The target is a PepSY domain-containing protein from Arthrobacter.

Target sequence: MPGSAAVDVDYSDDRQGWEVELISGGTEHEVLVLADGSEVLDQRDKGPADEEDRLAIESATVSLSEAIQTAQQAAAGDLEEASLEDEGDKPVWEVEIRAEGGGLTEVVIDAVSGEQIR

Starting minibinder sequence: SRRFDEEEARRAFEAAGDDPRAVERILERFARYLRSIAGPGVLMSWRVRSDSVELAVRVRGIPYETSMYGPLSSLAKSMARKLRRMEKLVLR

Predicted complex (target, then binder):
């Protein structure tokens, strides 16, 4: 997506919504979104983006939404969290899927190739 | 009474650098913290190597396992985030 990139999404039981981290123009923003995604409840500027995050975004060709879609094809359940991480020398998407029993399955996706690594 | 602080954990892992024993001491402290808030039914284990960390927790019978690869000094942010995730499971 031009102009901004989502790098983290995490469901917050306390806030009953999605906490989304975005990087736009080198600045990190946090957005709180209703559980159904219909409304932004809050937005704040968190200052300059972490160098690690900036470098990972520059390398990544796979978006957050693409990574989630791939992970949900690989593991049954609902999204709990997804984040862009630097693993060794490459960016990866770590996607946590909550199974019906309450457990979490972690799917790791290469943020450049889109292939599932684990 | 003191809650888990992800930023404090990140700084501790950064200070541990590439030292597996220093990383393990942080994990031991966190495991004691988890037990203090959830009781003896929480089991946490790990395997720390020079280029990887494996973490596992079982909360009320429900498992969560995760792994990270890379020099330990490069994993500080990821480790801290995963500890916060484990706390979230315990408090759920």
């Amino acid at each position: 997506m031009p102009g901004s990139a989502a790098v983290d999404v995490d469901y917050s039981d306390d806030r009953q919504g999605w906490e989304v981290e975005l990087i736009s123009g080198g600045t990190e923003h946090e957005v709180l979104v209703l559980a159904d995604g219909s409304e932004v409840l809050d937005q704040r500027d968190k200052g300059p983006a972490d160098e690690e995050d900036r470098l990972a975004i520059e390398s990544a060709t796979v978006s957050l939404s693409e990574a989630i879609q791939t992970a949900q094809q690989a593991a049954a359940g609902d999204l709990e969290e997804a984040s862009l991480e630097d693993e060794g020398d490459k960016p990866v998407w770590e996607v946590e899927i909550r199974a019906e029993g309450g457990g979490l399955t972690e799917v790791v996706i290469d943020a450049v190739s889109g292939e599932q690594i684990r | 009474s003191r809650r888990f602080d992800e930023e404090e954990a990140r700084r501790a892992f950064e200070a541990a650098g590439d030292d597996p024993r220093a990383v393990e001491r942080i994990l031991e402290r966190f495991a004691r913290y988890l037990r203090s808030i959830a009781g003896p039914g929480v089991l946490m284990s790990w395997r720390v190597r020079s280029d990887s960390v494996e973490l596992a927790v079982r909360v009320r019978g429900i498992p969560y396992e995760t792994s990270m690869y890379g020099p330990l000094s490069s994993l500080a942010k990821s480790m801290a985030r995963k500890l916060r995730r484990m706390e979230k499971l315990v408090l759920r």

All structures and effects described here come from computation, and none has been measured experimentally.

## Design 1: R84N

The replacement R84N is predicted to weaken binding. In the parent sequence, R84 on binder helix 3 forms salt bridges with target D10 and E81. Asparagine is shorter and neutral, so it probably cannot hold these carboxylates, and the variant has no reliable placement on the target.

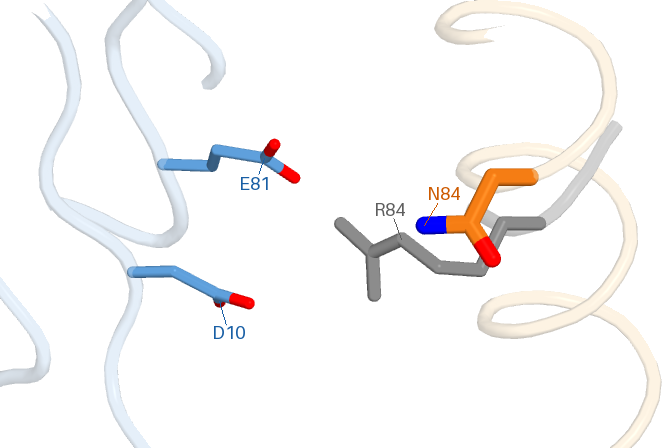
R84N is shown with the old side chain in gray, the new one in orange, and target D10 and E81 in blue. Only one of the repeated predictions is pictured each time, with dashes for its possible hydrogen bonds; the text counts only contacts that most of the models share.

## Design 2: T66N+K82R

With T66N+K82R, the modelled interface deteriorates sharply. Binder T66, on strand 3, originally hydrogen-bonds to target E106, while K82, on helix 3, pairs with target E94 and E106. Although polarity and charge are conserved, no dependable binding mode emerges. Side-chain shape may matter here, but neither replacement can be blamed individually.

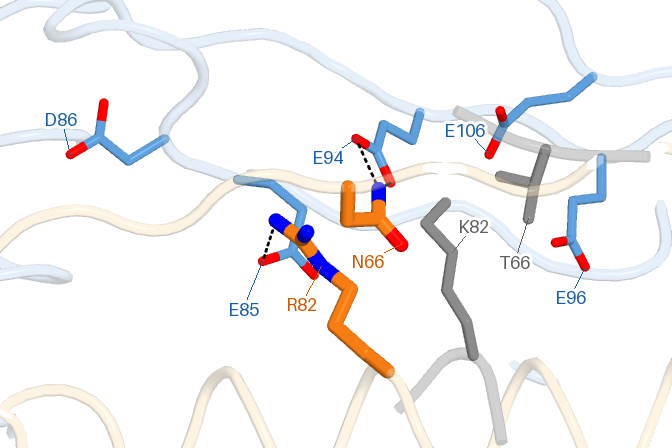
T66N+K82R is shown with target E85, D86, E94, E96 and E106.

## Design 3: R84L

R84L is predicted to destabilize the complex. Leucine suits a helix but cannot reproduce the salt bridges to target D10 and E81, and the binder's position becomes uncertain. Since polar and nonpolar neutral residues both fall short, positive charge is probably what this site needs.

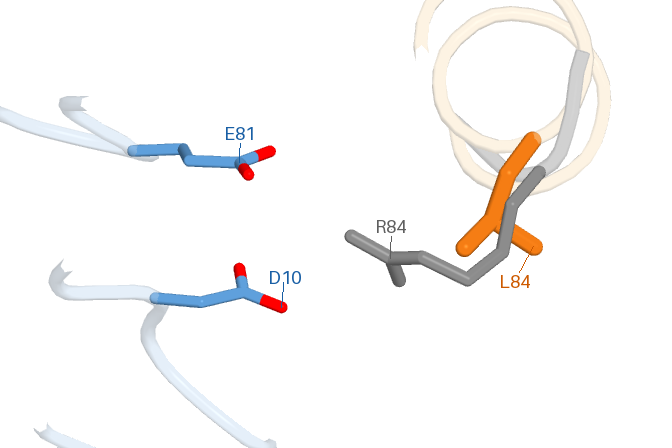
R84L appears beside target D10 and E81.

## Design 4: Y69R+K82A

The pair Y69R+K82A is predicted to be very harmful. In the parent sequence, Y69 on strand 3 rests against target E87 and R118, and its backbone hydrogen-bonds to that of target G88. The design removes both this ring and the lysine that pairs with target E94 and E106. No trustworthy complex results, and either loss could be responsible.

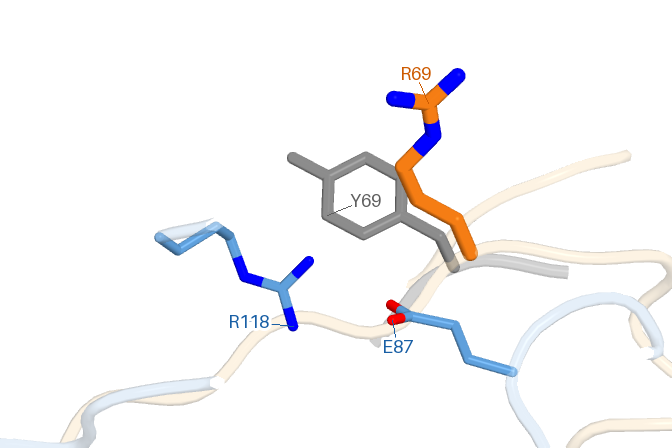
Y69R is shown with target E87 and R118.

## Design 5: R85G

The modelled interface deteriorates with R85G. Binder R85, on helix 3, forms salt bridges with target E81, E96 and E106 and lies against E96 and L104. Glycine offers no side chain to cover this surface and tends to loosen helices, which may explain why the variant cannot be placed with confidence.

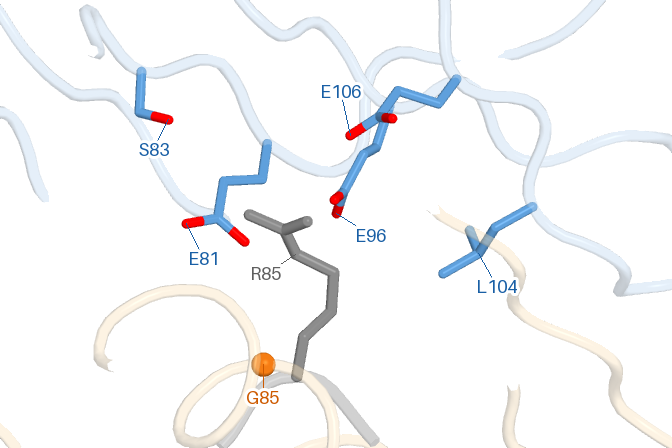
R85G is drawn with target E81, S83, E96, L104 and E106.

## Design 6: K82Y

K82Y is predicted to weaken binding greatly. A bulky neutral ring takes the place of the flexible cation that pairs with target E94 and E106, and the bound arrangement is left unresolved. Because this replacement stands alone, it points directly to the importance of binder K82, probably through its charge and fit.

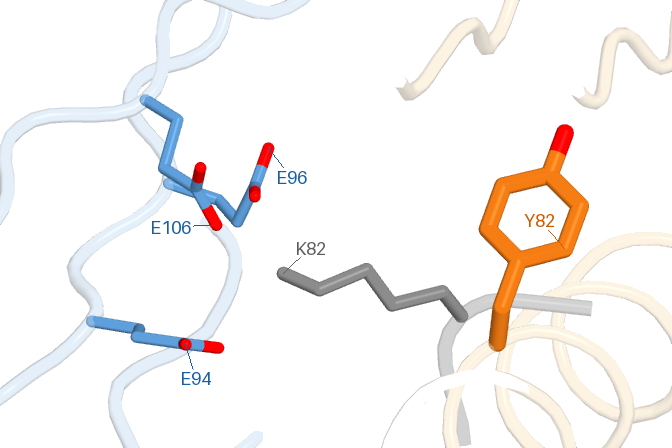
K82Y appears with target E94, E96 and E106.

## Design 7: L75Q+S78N

With L75Q+S78N, the modelled interface improves greatly. Both positions lie on binder helix 3, where L75 makes no consistent target contact and S78 only grazes target E85 and E94. The new Q75 hydrogen-bonds to the backbone of target D86, while N78 settles against E85 and hydrogen-bonds to E94.

These amides appear to put underused positions to work, outweighing a lost salt bridge between binder R85 and target E106. Their separate contributions are unknown, and both enter the parent sequence.

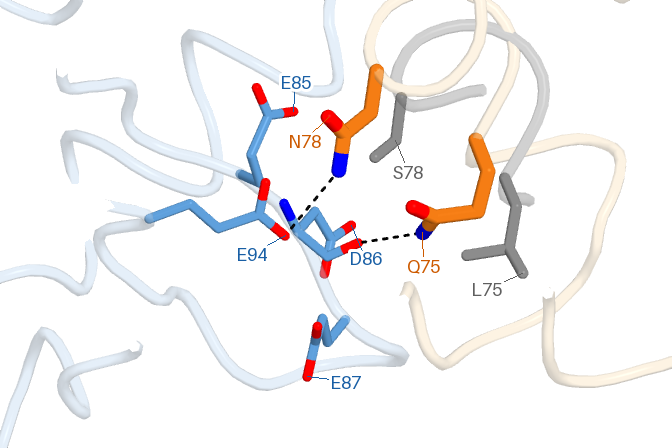
L75Q+S78N is shown with target E85, D86, E87 and E94.

## Design 8: R81V

R81V is predicted to destabilize the complex severely. In the new parent sequence, R81 on helix 3 lies against target D8 and forms salt bridges with D8, E21 and E85, whereas valine scarcely reaches E85. Binder Q75 also loses its hydrogen bond, and binder R85 and L89 lose their packing against target L104. New contacts elsewhere, including a salt bridge from binder R85 to target E94, evidently do not compensate.

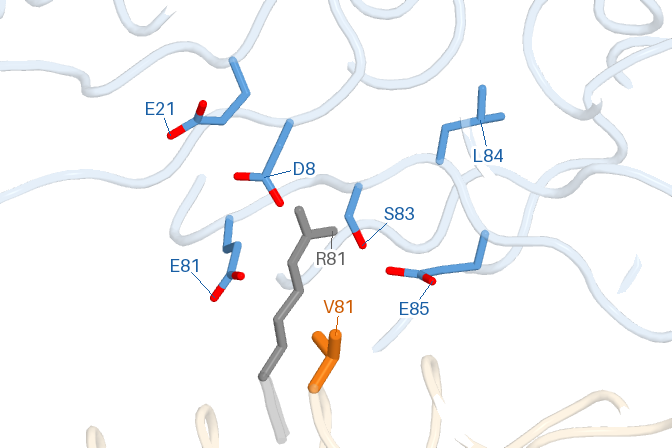
R81V is drawn with target D8, E21, E81, S83, L84 and E85.

## Design 9: R81Y

The replacement R81Y is predicted to be very harmful. Tyrosine hydrogen-bonds to target D8 and E81 and leans on E81, but the arginine's salt bridges disappear. The hydrogen bond from binder Q75 is lost again, while binder R85 trades target E81 for D10 and no longer rests on E96. Neutral hydrogen bonds seem a poor substitute for a cation among so many carboxylates.

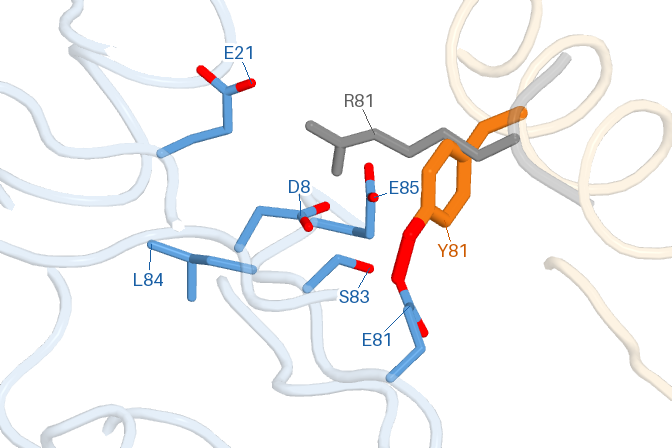
R81Y is shown with target D8, E21, E81, S83, L84 and E85.

## Design 10: I62S

I62S is predicted to strengthen binding. On binder strand 3, isoleucine sits against target G102. Serine keeps this contact and adds a hydrogen bond to the backbone of target G101. Glycines leave the main chain accessible, so a small polar partner plausibly suits this stretch better than a branched hydrocarbon. I62S joins the parent sequence.

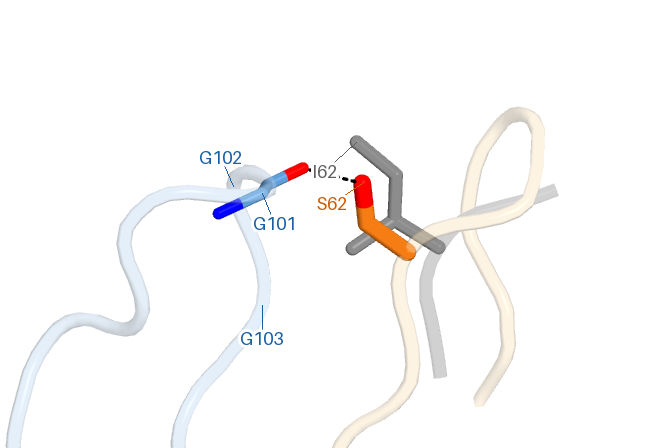
I62S appears beside target G101, G102 and G103.

## Design 11: Y69F

Y69F is predicted to be harmless, with no clear gain. Phenylalanine lies against target E87 and R118 as tyrosine does, and it makes a backbone hydrogen bond to E87. The hydroxyl group therefore seems dispensable when the ring remains. The parent sequence keeps Y69.

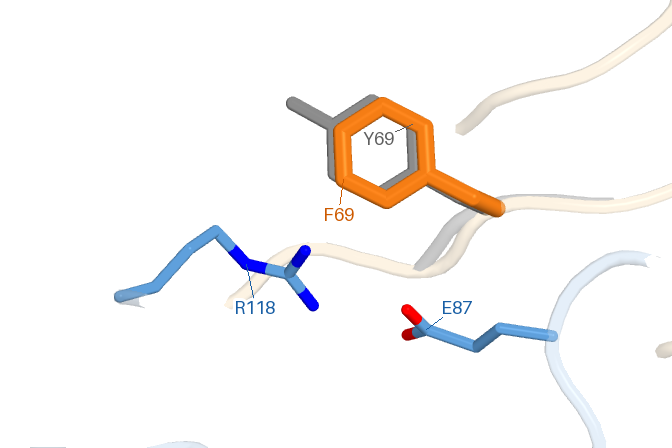
Y69F is drawn with target E87 and R118.

## Design 12: P71V+K82V

P71V+K82V is predicted to weaken binding substantially. P71, in a binder loop, only brushes target G88, whereas binder K82 forms salt bridges with target E94 and E106. The variant finds no well-defined position on the target. Losing the lysine is a plausible cause, given K82Y, but an effect of the loop replacement cannot be excluded.

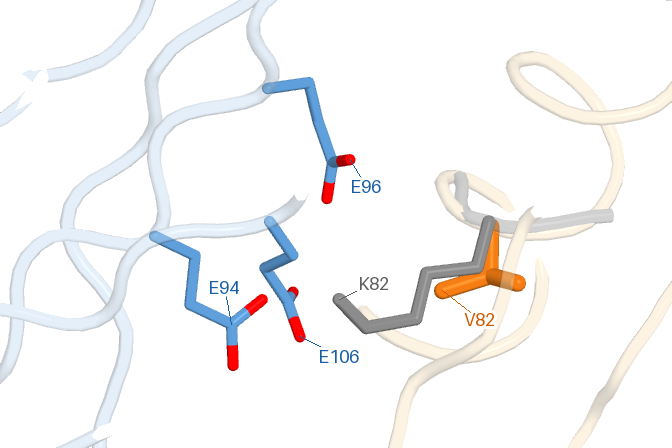
K82V is shown with target E94, E96 and E106.

## Design 13: E65R

The modelled interface is essentially unchanged by E65R. On binder strand 3, glutamate and arginine alike make only marginal contact with target L104 and E106. Added positive charge apparently brings little unless it engages an acidic partner, and the replacement is not carried forward.

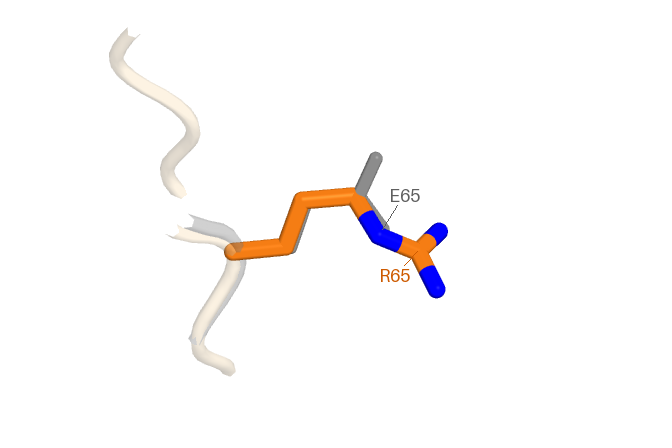
E65R is shown with no target residue close enough to be drawn.

## Design 14: R10K

R10K is predicted to have little effect on binding. In the current parent sequence, R10 on helix 1 only skims target D50, and lysine makes no persistent target contact. There seems to be little to lose at this peripheral site, and R10 stays.

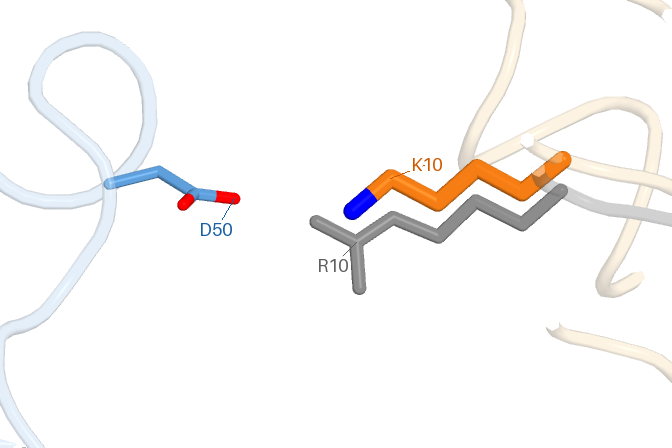
R10K appears with target D50.

## Design 15: R85H

R85H is predicted to stabilize the complex. Histidine gives up the arginine's salt bridges to target E81 and E96, but it hydrogen-bonds to E81 and fits against E81, E96 and L104. Nearby, binder R81 gains a salt bridge to target E96 while losing a hydrogen bond to S83, and binder L89 gains contact with target G103.

Taken with R85G, this suggests that position 85 needs packing and polar contact more than a full positive charge. R85H is added to the parent sequence.

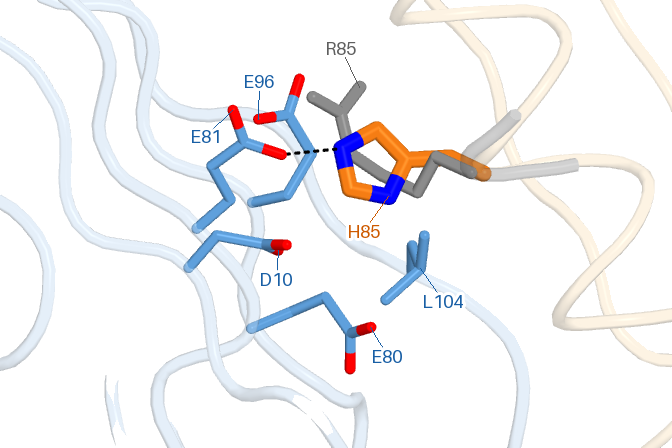
R85H is drawn with target D10, E80, E81, E96 and L104.

## Design 16: R81A

With R81A, the modelled interface deteriorates severely. Binder R81 now lies against target E81 and S83 and forms salt bridges with E81, E85, E94 and E96. Alanine has neither the reach nor the charge for this role, and no reliable complex is obtained. As with valine and tyrosine, loss of the long cation is the likely cause.

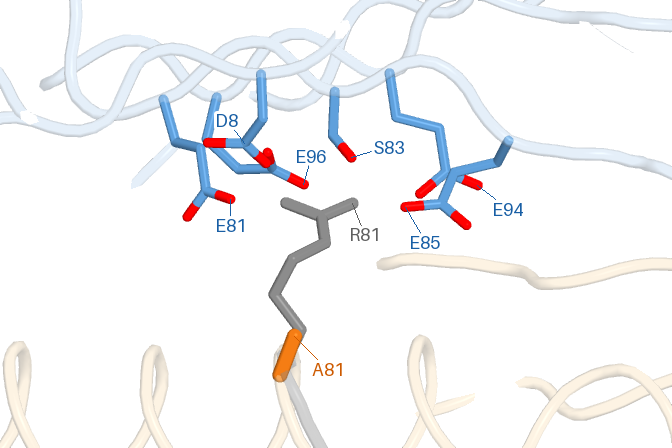
R81A is laid onto the pose of the parent sequence, with target D8, E81, S83, E85, E94 and E96.

## What the predictions favor

The best design overall carries L75Q+S78N+I62S+R85H, and its modelled interface, predicted with confidence, improves greatly on that of the starting design.

Final sequence: SRRFDEEEARRAFEAAGDDPRAVERILERFARYLRSIAGPGVLMSWRVRSDSVELAVRVRGSPYETSMYGPLSSQAKNMARKLRHMEKLVLR

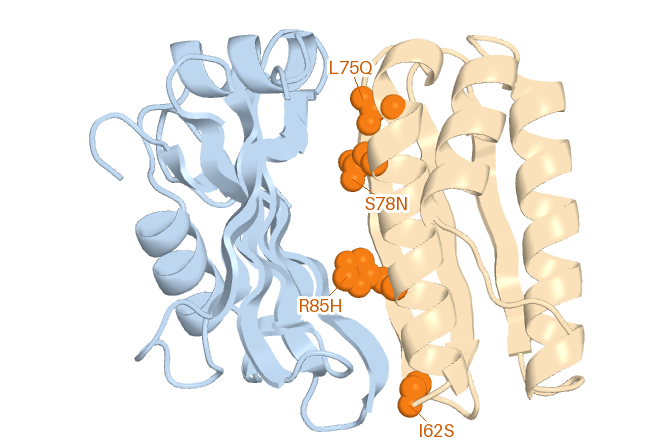
The final complex is shown with the target in pale blue, the binder in pale orange, and the side chains that differ from the start as orange spheres.

The predictions favor a binder whose helix 3 presents long, positively charged side chains to the target's acidic strands. Binder R81 pairs with target E81, E85, E94 and E96, binder K82 with target E94, E96 and E106, and binder R84 with target D10 and E81. Around them, the favored residues are the amide pair Q75 and N78, which supply hydrogen bonds, and a histidine at 85 that combines packing with polar contact.

On binder strand 3, the models prefer a small polar residue at 62 beside the target's glycines, although its hydrogen bond to target G101 is not evident in the final complex. Binder Y64 and T66 hydrogen-bond to target E96 and E106, respectively, and either tyrosine or phenylalanine serves at binder position 69.

The predictions argue against neutral replacements at binder positions 81, 82 and 84, against glycine at 85, and against assuming that a conservative pair such as T66N+K82R is safe. They favor positive charge where it reaches a target carboxylate, and show no clear benefit from adding it at a marginal position such as 65.